Designing a minibinder against a bacterial secondary thiamine-phosphate synthase enzyme

A phenylalanine, the only aromatic residue of the site, sat on a target helix among alanines and aspartates, beside a strand of mostly polar and charged residues. The target was a bacterial secondary thiamine-phosphate synthase enzyme, and the binder was a 68-residue helical miniprotein. All structures and binding effects here, however believable, were computed and not measured.

Target sequence: MVTFHSTRLERTTTANISCDDISADLQAFVDATGIRNGLLVAAGQHTTTALVVNEAEERLLGDIERHFLALTPPDRPYAHNDLHLRPGIPADEPRNAHAHLIALKLGNHLTLPVVDGRLGLGRYQAVLLVELDGPRQRQVLLQLCGDGSGVGG

Starting binder: SDLDFDDEGMSEDELVEELGRRFFKAMKKKGLSARQLKRLFRARGYKSEALFRRALAQAFRLMIEENQ

Here is the predicted structure of the unmutated complex.
């Protein structure tokens, strides 16, 4: 029988831009449900975060940040940053149009297979939660559907 | 410390349960990642990857149950 399980992954980010490897959190969610074979959806709940699969290597993560900031510089004029023209925003609303555009390019949700109780990632693949406008409290909605309940959950 | 408790005499299953509760609280209250929890786990002197994975899975079971 196919069952559905969901939870919200909570994160406190501490830098303006960061990549957090959440692969272990996703695998722990799979382990908790006892699902052996199915599909896991991870959906970012914000417009200035992204979810991607790439290598979780420190120098590469720095290269990724520099690459997207070069393509979409924070100090360029963007209409979204005309804060005085936007009604009803908080007084401390950031000038973050670049973060929205980078998030748009990267994407904000993933679907991954679960096979034999394991998240279907290749040897060098990690699921990265990309923060583009931190520090902030962030949520990722996780939903897993599948079968093979072999452990409690 | 989030993992400051007396583990003397605990079975592995008891330890999984206690670490799982502690991980769950840290995740809910502080938003700690699995990586940060692993650093705390290792700083407390634990080295078993299997123990860590079991405790983290237990924390996620508590998160799922909380939303029921």
């Amino acid at each position: 029988m196919v069952t559905f399980h969901s939870t919200r992954l909570e994160r406190t980010t501490t830098a303006n831009i960061s990549c957090d490897d959440i692969s272990a959190d996703l695998q722990a969610f799979v382990d908790a449900t006892g699902i052996r074979n199915g599909l896991l959806v991870a959906a970012g709940q914000h417009t200035t975060t992204a979810l991607v699969v790439n290598e979780a290597e420190e120098r590469l993560l720095g290269d990724i940040e520099r690459h997207f900031l070069a393509l979409t510089p924070p100090d360029r004029p963007y209409a979204h940053n005309d804060l005085h023209l936007r009604p009803g925003i908080p007084a401390d609303e950031p000038r973050n149009a670049h973060a929205h555009l980078i998030a748009l390019k990267l994407g904000n949700h993933l679907t991954l297979p679960v096979v034999d109780g394991r998240l279907g990632l290749g040897r060098y693949q990690a699921v990265l939660l990309v923060e583009l406008d931190g520090p902030r409290q962030r949520q990722v909605l996780l939903q897993l559907c599948g079968d093979g309940s072999g452990v409690g959950g | 410390s989030d993992l400051d408790f007396d583990d003397e005499g605990m079975s592995e299953d008891e330890l999984v349960e206690e670490l799982g509760r502690r991980f769950f609280k840290a995740m809910k209250k502080k938003g700690l990642s699995a990586r940060q929890l692993k650093r705390l786990f290792r700083a407390r002197g634990y080295k078993s990857e299997a123990l860590f994975r079991r405790a983290l899975a237990q924390a996620f079971r508590l998160m799922i149950e909380e939303n029921q």

At the start, Phe60 on the binder's third helix lay against target Thr7, Leu9, Asp25, Ala28 and Phe29. Around it, binder Leu56, Ala57, Arg61 and Ile64 touched target Ala28, Asp31, Ala32 and Phe29, respectively. The binder's first helix and the following loop reached target Arg11 and Thr12. This design was the initial running best.

Changing binder Arg61 to Glu reduced predicted binding. Both side chains rested on target Ala32 from the third helix, and the design even gained hydrogen bonds to target Ser6 and Thr7. The new negative charge may have been unwelcome near target Asp31.

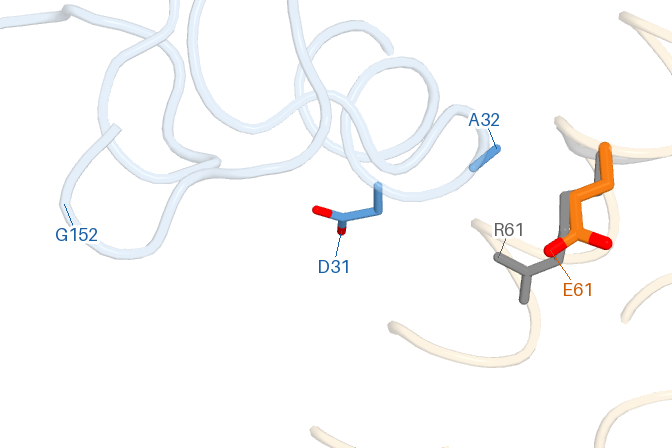
Binder Arg61 to Glu near target Asp31 and Ala32, with the old side chain gray, the new one orange and target residues blue. Dashes in these pictures mark polar contacts in a single prediction; the text follows the consensus of the predictions, so the two can differ.

With Ser33 to Gln in the binder's loop, the design was predicted to bind more weakly. Gln kept the contact with target Arg11 and added a hydrogen bond to target Asp20, while binder Arg53 gained a salt bridge to target Asp31. These gains did not explain the decline.

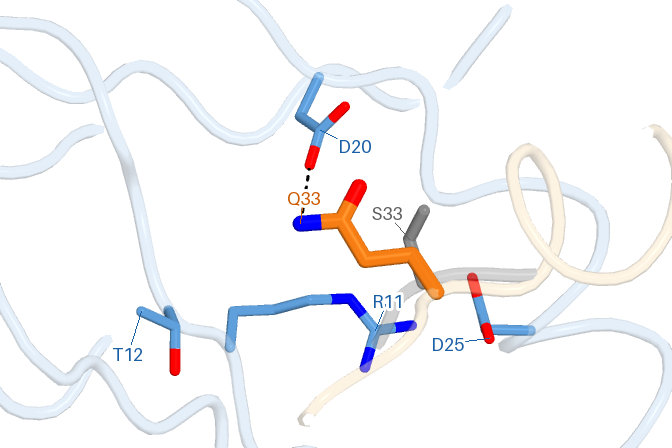
Binder Ser33 to Gln, with target Arg11, Thr12, Asp20 and Asp25.

Two replacements together, binder Met27 to Ile and Met63 to Glu, were predicted to diminish binding greatly. Met27, on the first helix, had only grazed target Glu10 and Asp25, as Met63 on the third had Thr7 and Arg8. The new complex could not be modelled reliably, so neither its contacts nor the replacement responsible could be identified.

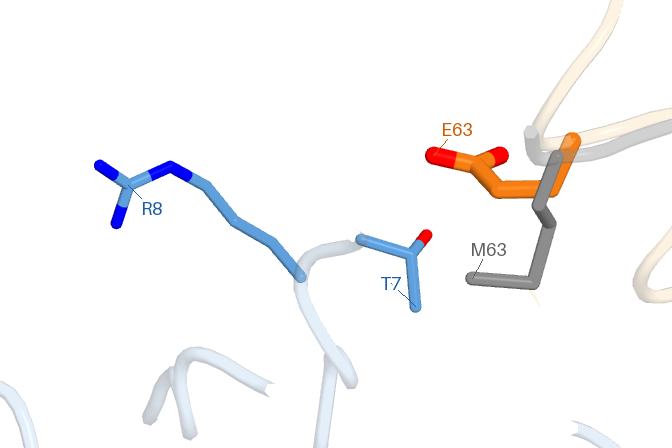
Binder Met63 to Glu, with target Thr7 and Arg8.

Ala34 to Ile, on the binder's second helix, was expected to hurt. Ile still touched target Ala24 and Asp25, but the backbone hydrogen bond to Asp25 disappeared. The branched side chain may have held the backbone away, a cost that new hydrogen bonds to the target strand apparently did not repay.

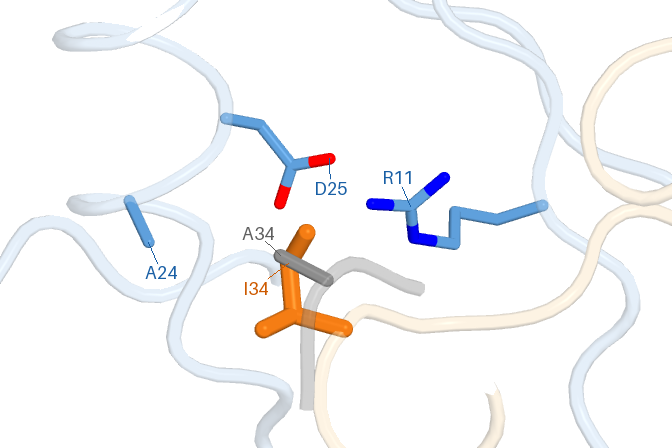
Binder Ala34 to Ile, with target Arg11, Ala24 and Asp25.

Predicted binding was essentially unchanged by Lys30 to Arg on the binder's first helix. This position hydrogen-bonded to target Thr12 through its backbone, which either residue could do. Lys stayed.

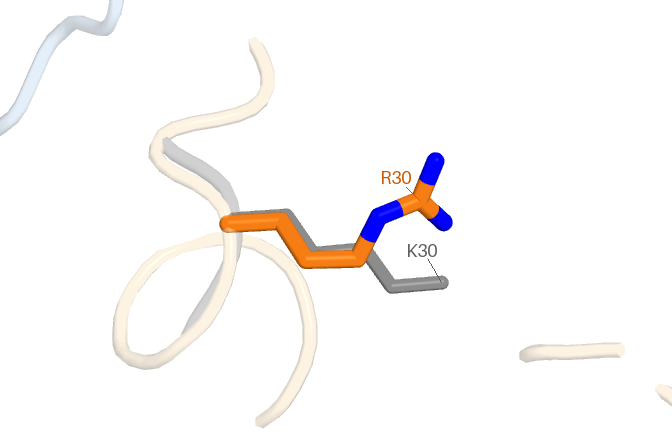
Binder Lys30 to Arg, with no target residue near enough to draw.

The design with binder Phe60 to Trp was predicted to bind worse. Trp touched the same target residues between strand and helix, and binder Arg53 gained contacts with target Gln27 and Asp31. No lost contact accounted for the result, though the larger ring may have fitted less comfortably.

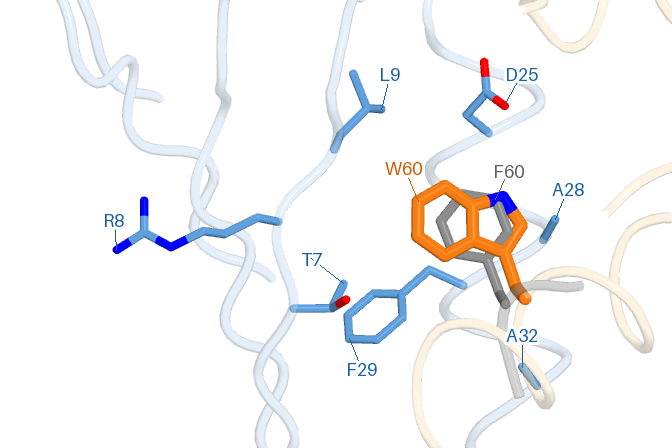
Binder Phe60 to Trp among target Thr7, Leu9, Asp25, Ala28 and Phe29.

Binder Met63 to Gln, made alone, left predicted binding about where it was. Gln turned a glancing contact into hydrogen bonds with target Thr7 and the Arg8 backbone, perhaps only making up for the water it displaced. The starting design remained the running best.

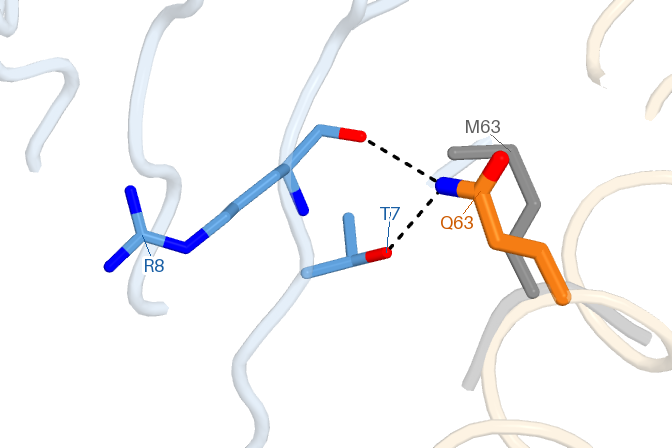
Binder Met63 to Gln, with target Thr7 and Arg8.

Lys28 to Arg, on the binder's first helix, was predicted to boost binding. Lys had made no lasting target contact, whereas Arg hydrogen-bonded to target Thr7 and the Arg8 backbone and formed a salt bridge with Glu10. Since both residues are positive, the likely advantage was the broad guanidinium group, which can donate several hydrogen bonds at once. The backbones of binder Leu32 and Met63 also gained bonds to target Arg11 and Thr7, respectively. This design became the running best.

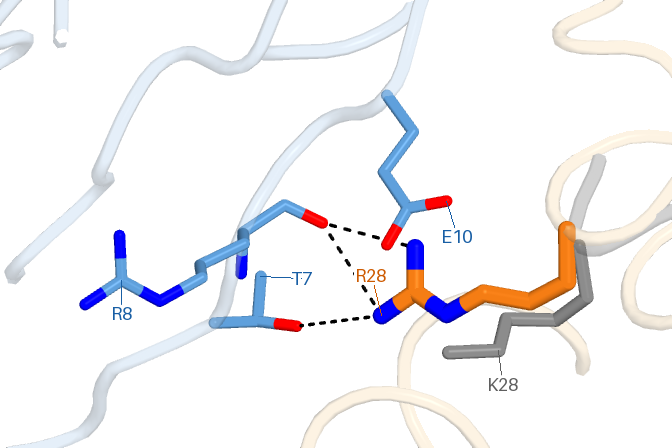
Binder Lys28 to Arg, with target Thr7, Arg8 and Glu10.

Adding Leu56 to His on the binder's third helix improved predicted binding. Leu had touched only target Ala28, while His also reached Ala24 and Asp25 and hydrogen-bonded to Asp25. A ring that can both pack and donate a hydrogen bond seemed to suit this mix of alanines and an acid. Binder Gly31 gained a backbone-to-backbone bond with target Thr12, although binder Ala34 lost its bond to Asp25 and its contact with Ala24, and binder Arg28 lost its salt bridge. His56 joined Arg28 in the running best.

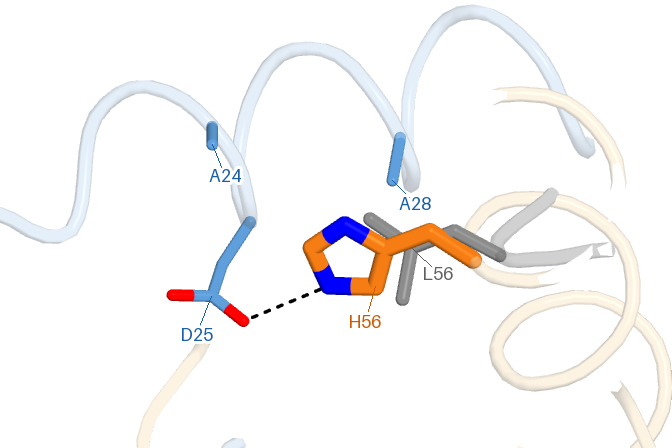
Binder Leu56 to His, with target Ala24, Asp25 and Ala28.

Leu32 to Ala in the binder's loop made little difference to predicted binding. The backbone bond to target Arg11 survived the shorter side chain. Elsewhere, the Arg28 salt bridge returned and the Gly31 bond was lost. Leu was retained.

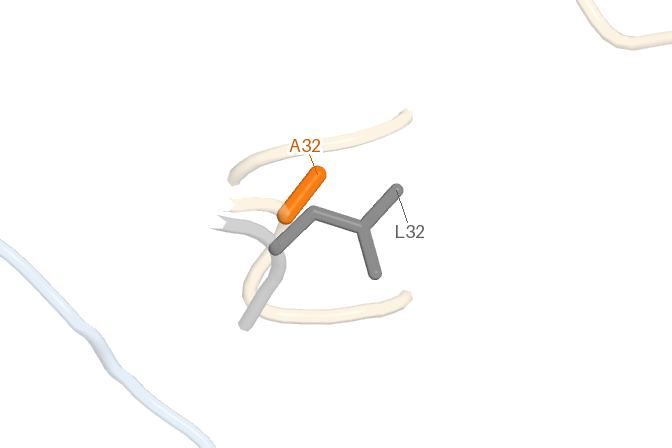
Binder Leu32 to Ala, with no target residue within drawing range.

After Glu17 to Leu on the binder's first helix, predicted binding was much the same. Neither residue had a persistent target contact. Binder Arg28 again regained its salt bridge to target Glu10, suggesting that this pairing mattered little. The replacement was not kept.

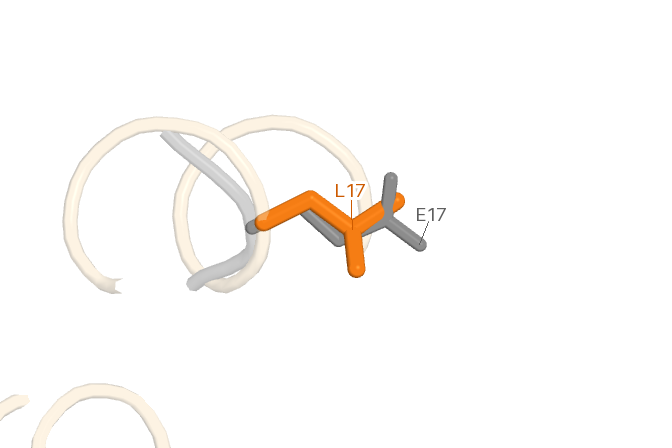
Binder Glu17 to Leu, with no target residue close enough to show.

The design combining Glu49 to Asp and Asn67 to Asp, both on the binder's third helix, was predicted to bind more tightly. Position 49 had no steady target contact either way. Asn67 had just brushed target Ser6 and Thr7, but Asp67 lay against Thr7 and hydrogen-bonded to it and to the Arg8 backbone, as befits a carboxylate facing hydroxyl and amide donors. Binder Ile64 also reached Thr7. The contacts pointed to Asp67, but neither replacement was tested alone, and both entered the running best.

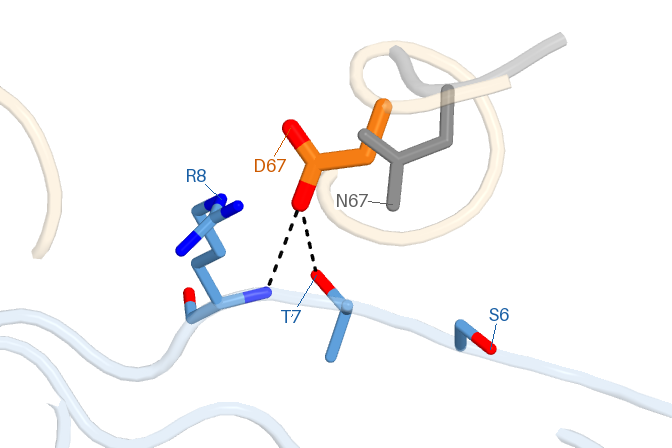
Binder Asn67 to Asp, with target Ser6, Thr7 and Arg8.

Binder Arg28 to Met was predicted to bind far worse. Met leaned on target Glu10 but lost the hydrogen bonds to Thr7 and the Arg8 backbone, and binder Ile64 slipped off Thr7. Together with the earlier Lys comparison, this suggested that neither length nor positive charge could stand in for the guanidinium group.

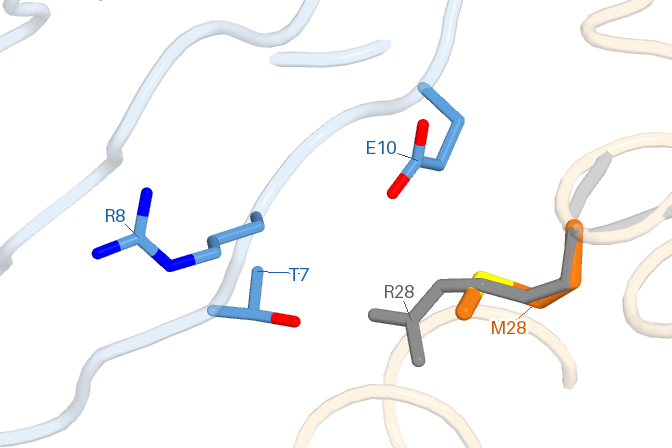
Binder Arg28 to Met, with target Thr7, Arg8 and Glu10.

Swapping binder Arg61 to Lys had no clear effect on predicted binding, and Arg stayed. Lys preserved the contact with target Ala32. Glu had done so too yet fared worse, which fitted a preference for positive over negative charge here.

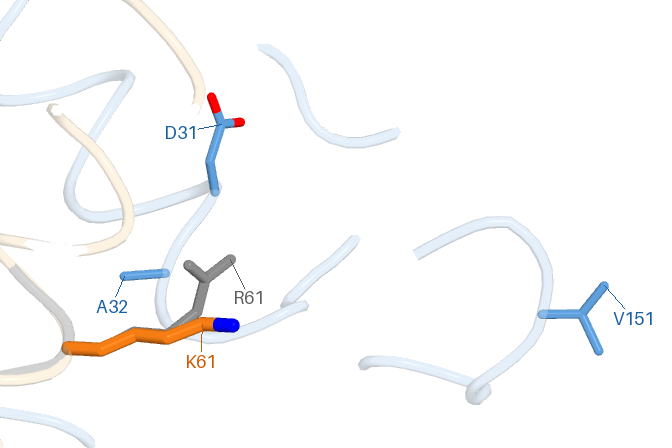
Binder Arg61 to Lys, with target Asp31 and Ala32.

Predicted binding was reduced by binder Asp67 to Lys. The contacts with target Thr7 and the Arg8 backbone vanished, as did the one between binder Ile64 and Thr7. Lys cannot accept hydrogen bonds with its charged side chain, which probably explained the loss and supported a role for Asp67.

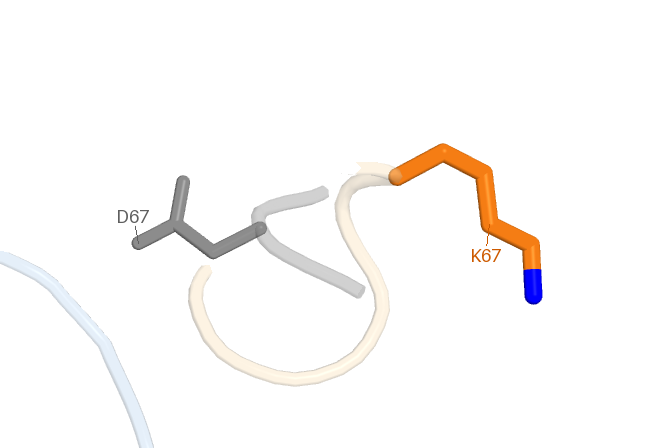
Binder Asp67 to Lys, with the old binder overlaid on the new pose and no target residue near enough to draw.

Gly31 to Asp in the binder's loop was expected to hurt binding. Asp touched target Glu10, Arg11 and Thr12 and hydrogen-bonded to Thr12, but brought its charge close to that of Glu10. The backbone bonds of binder residues 30 to 32 were lost, and binder Phe60 left target Leu9. Repulsion and added bulk probably disturbed the loop's fit against the strand.

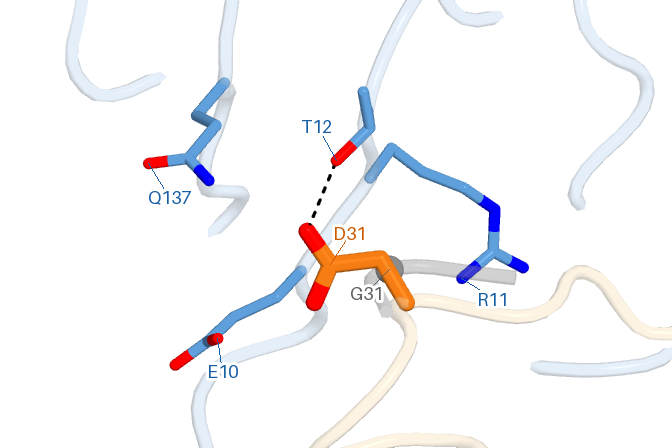
Binder Gly31 to Asp, with target Glu10, Arg11 and Thr12.

The best design overall carried Lys28 to Arg, Glu49 to Asp, Leu56 to His and Asn67 to Asp. It was predicted to bind far better than the start, with a confidently modelled interface.

Final binder: SDLDFDDEGMSEDELVEELGRRFFKAMRKKGLSARQLKRLFRARGYKSDALFRRAHAQAFRLMIEEDQ

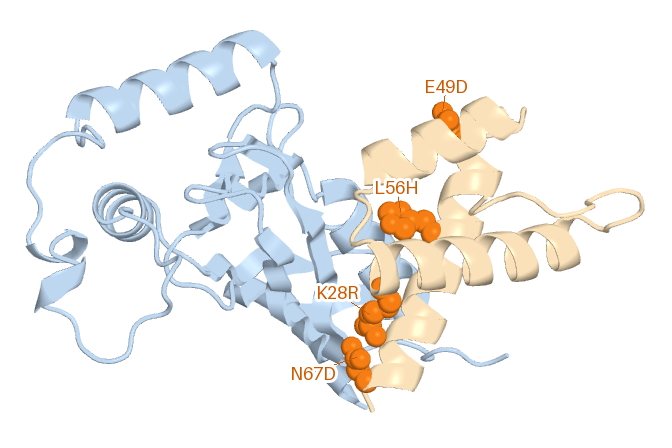
The final complex, with the target pale blue, the binder pale orange and the changed side chains as orange spheres.

Along the target strand, the predictions favored hydrogen-bonding partners for Thr7 and the Arg8 backbone, most clearly Arg at binder position 28 and probably Asp at 67. They also favored binder residues 30 to 32 bonding through their backbones to target Arg11 and Thr12, with Gly at 31 and Ser at 33. Toward the target helix, they favored Phe at binder position 60, spanning target Leu9 and Phe29 with Ile64 alongside, His at 56 to pair with target Asp25, and Arg or Lys at 61.

The predictions argued against acids at binder positions 31 and 61, Met at 28, Lys at 67, the Ile27 and Glu63 combination, and the larger Gln33, Ile34 and Trp60. Extra contacts alone were a poor guide, since several designs gained them without any rise in predicted binding.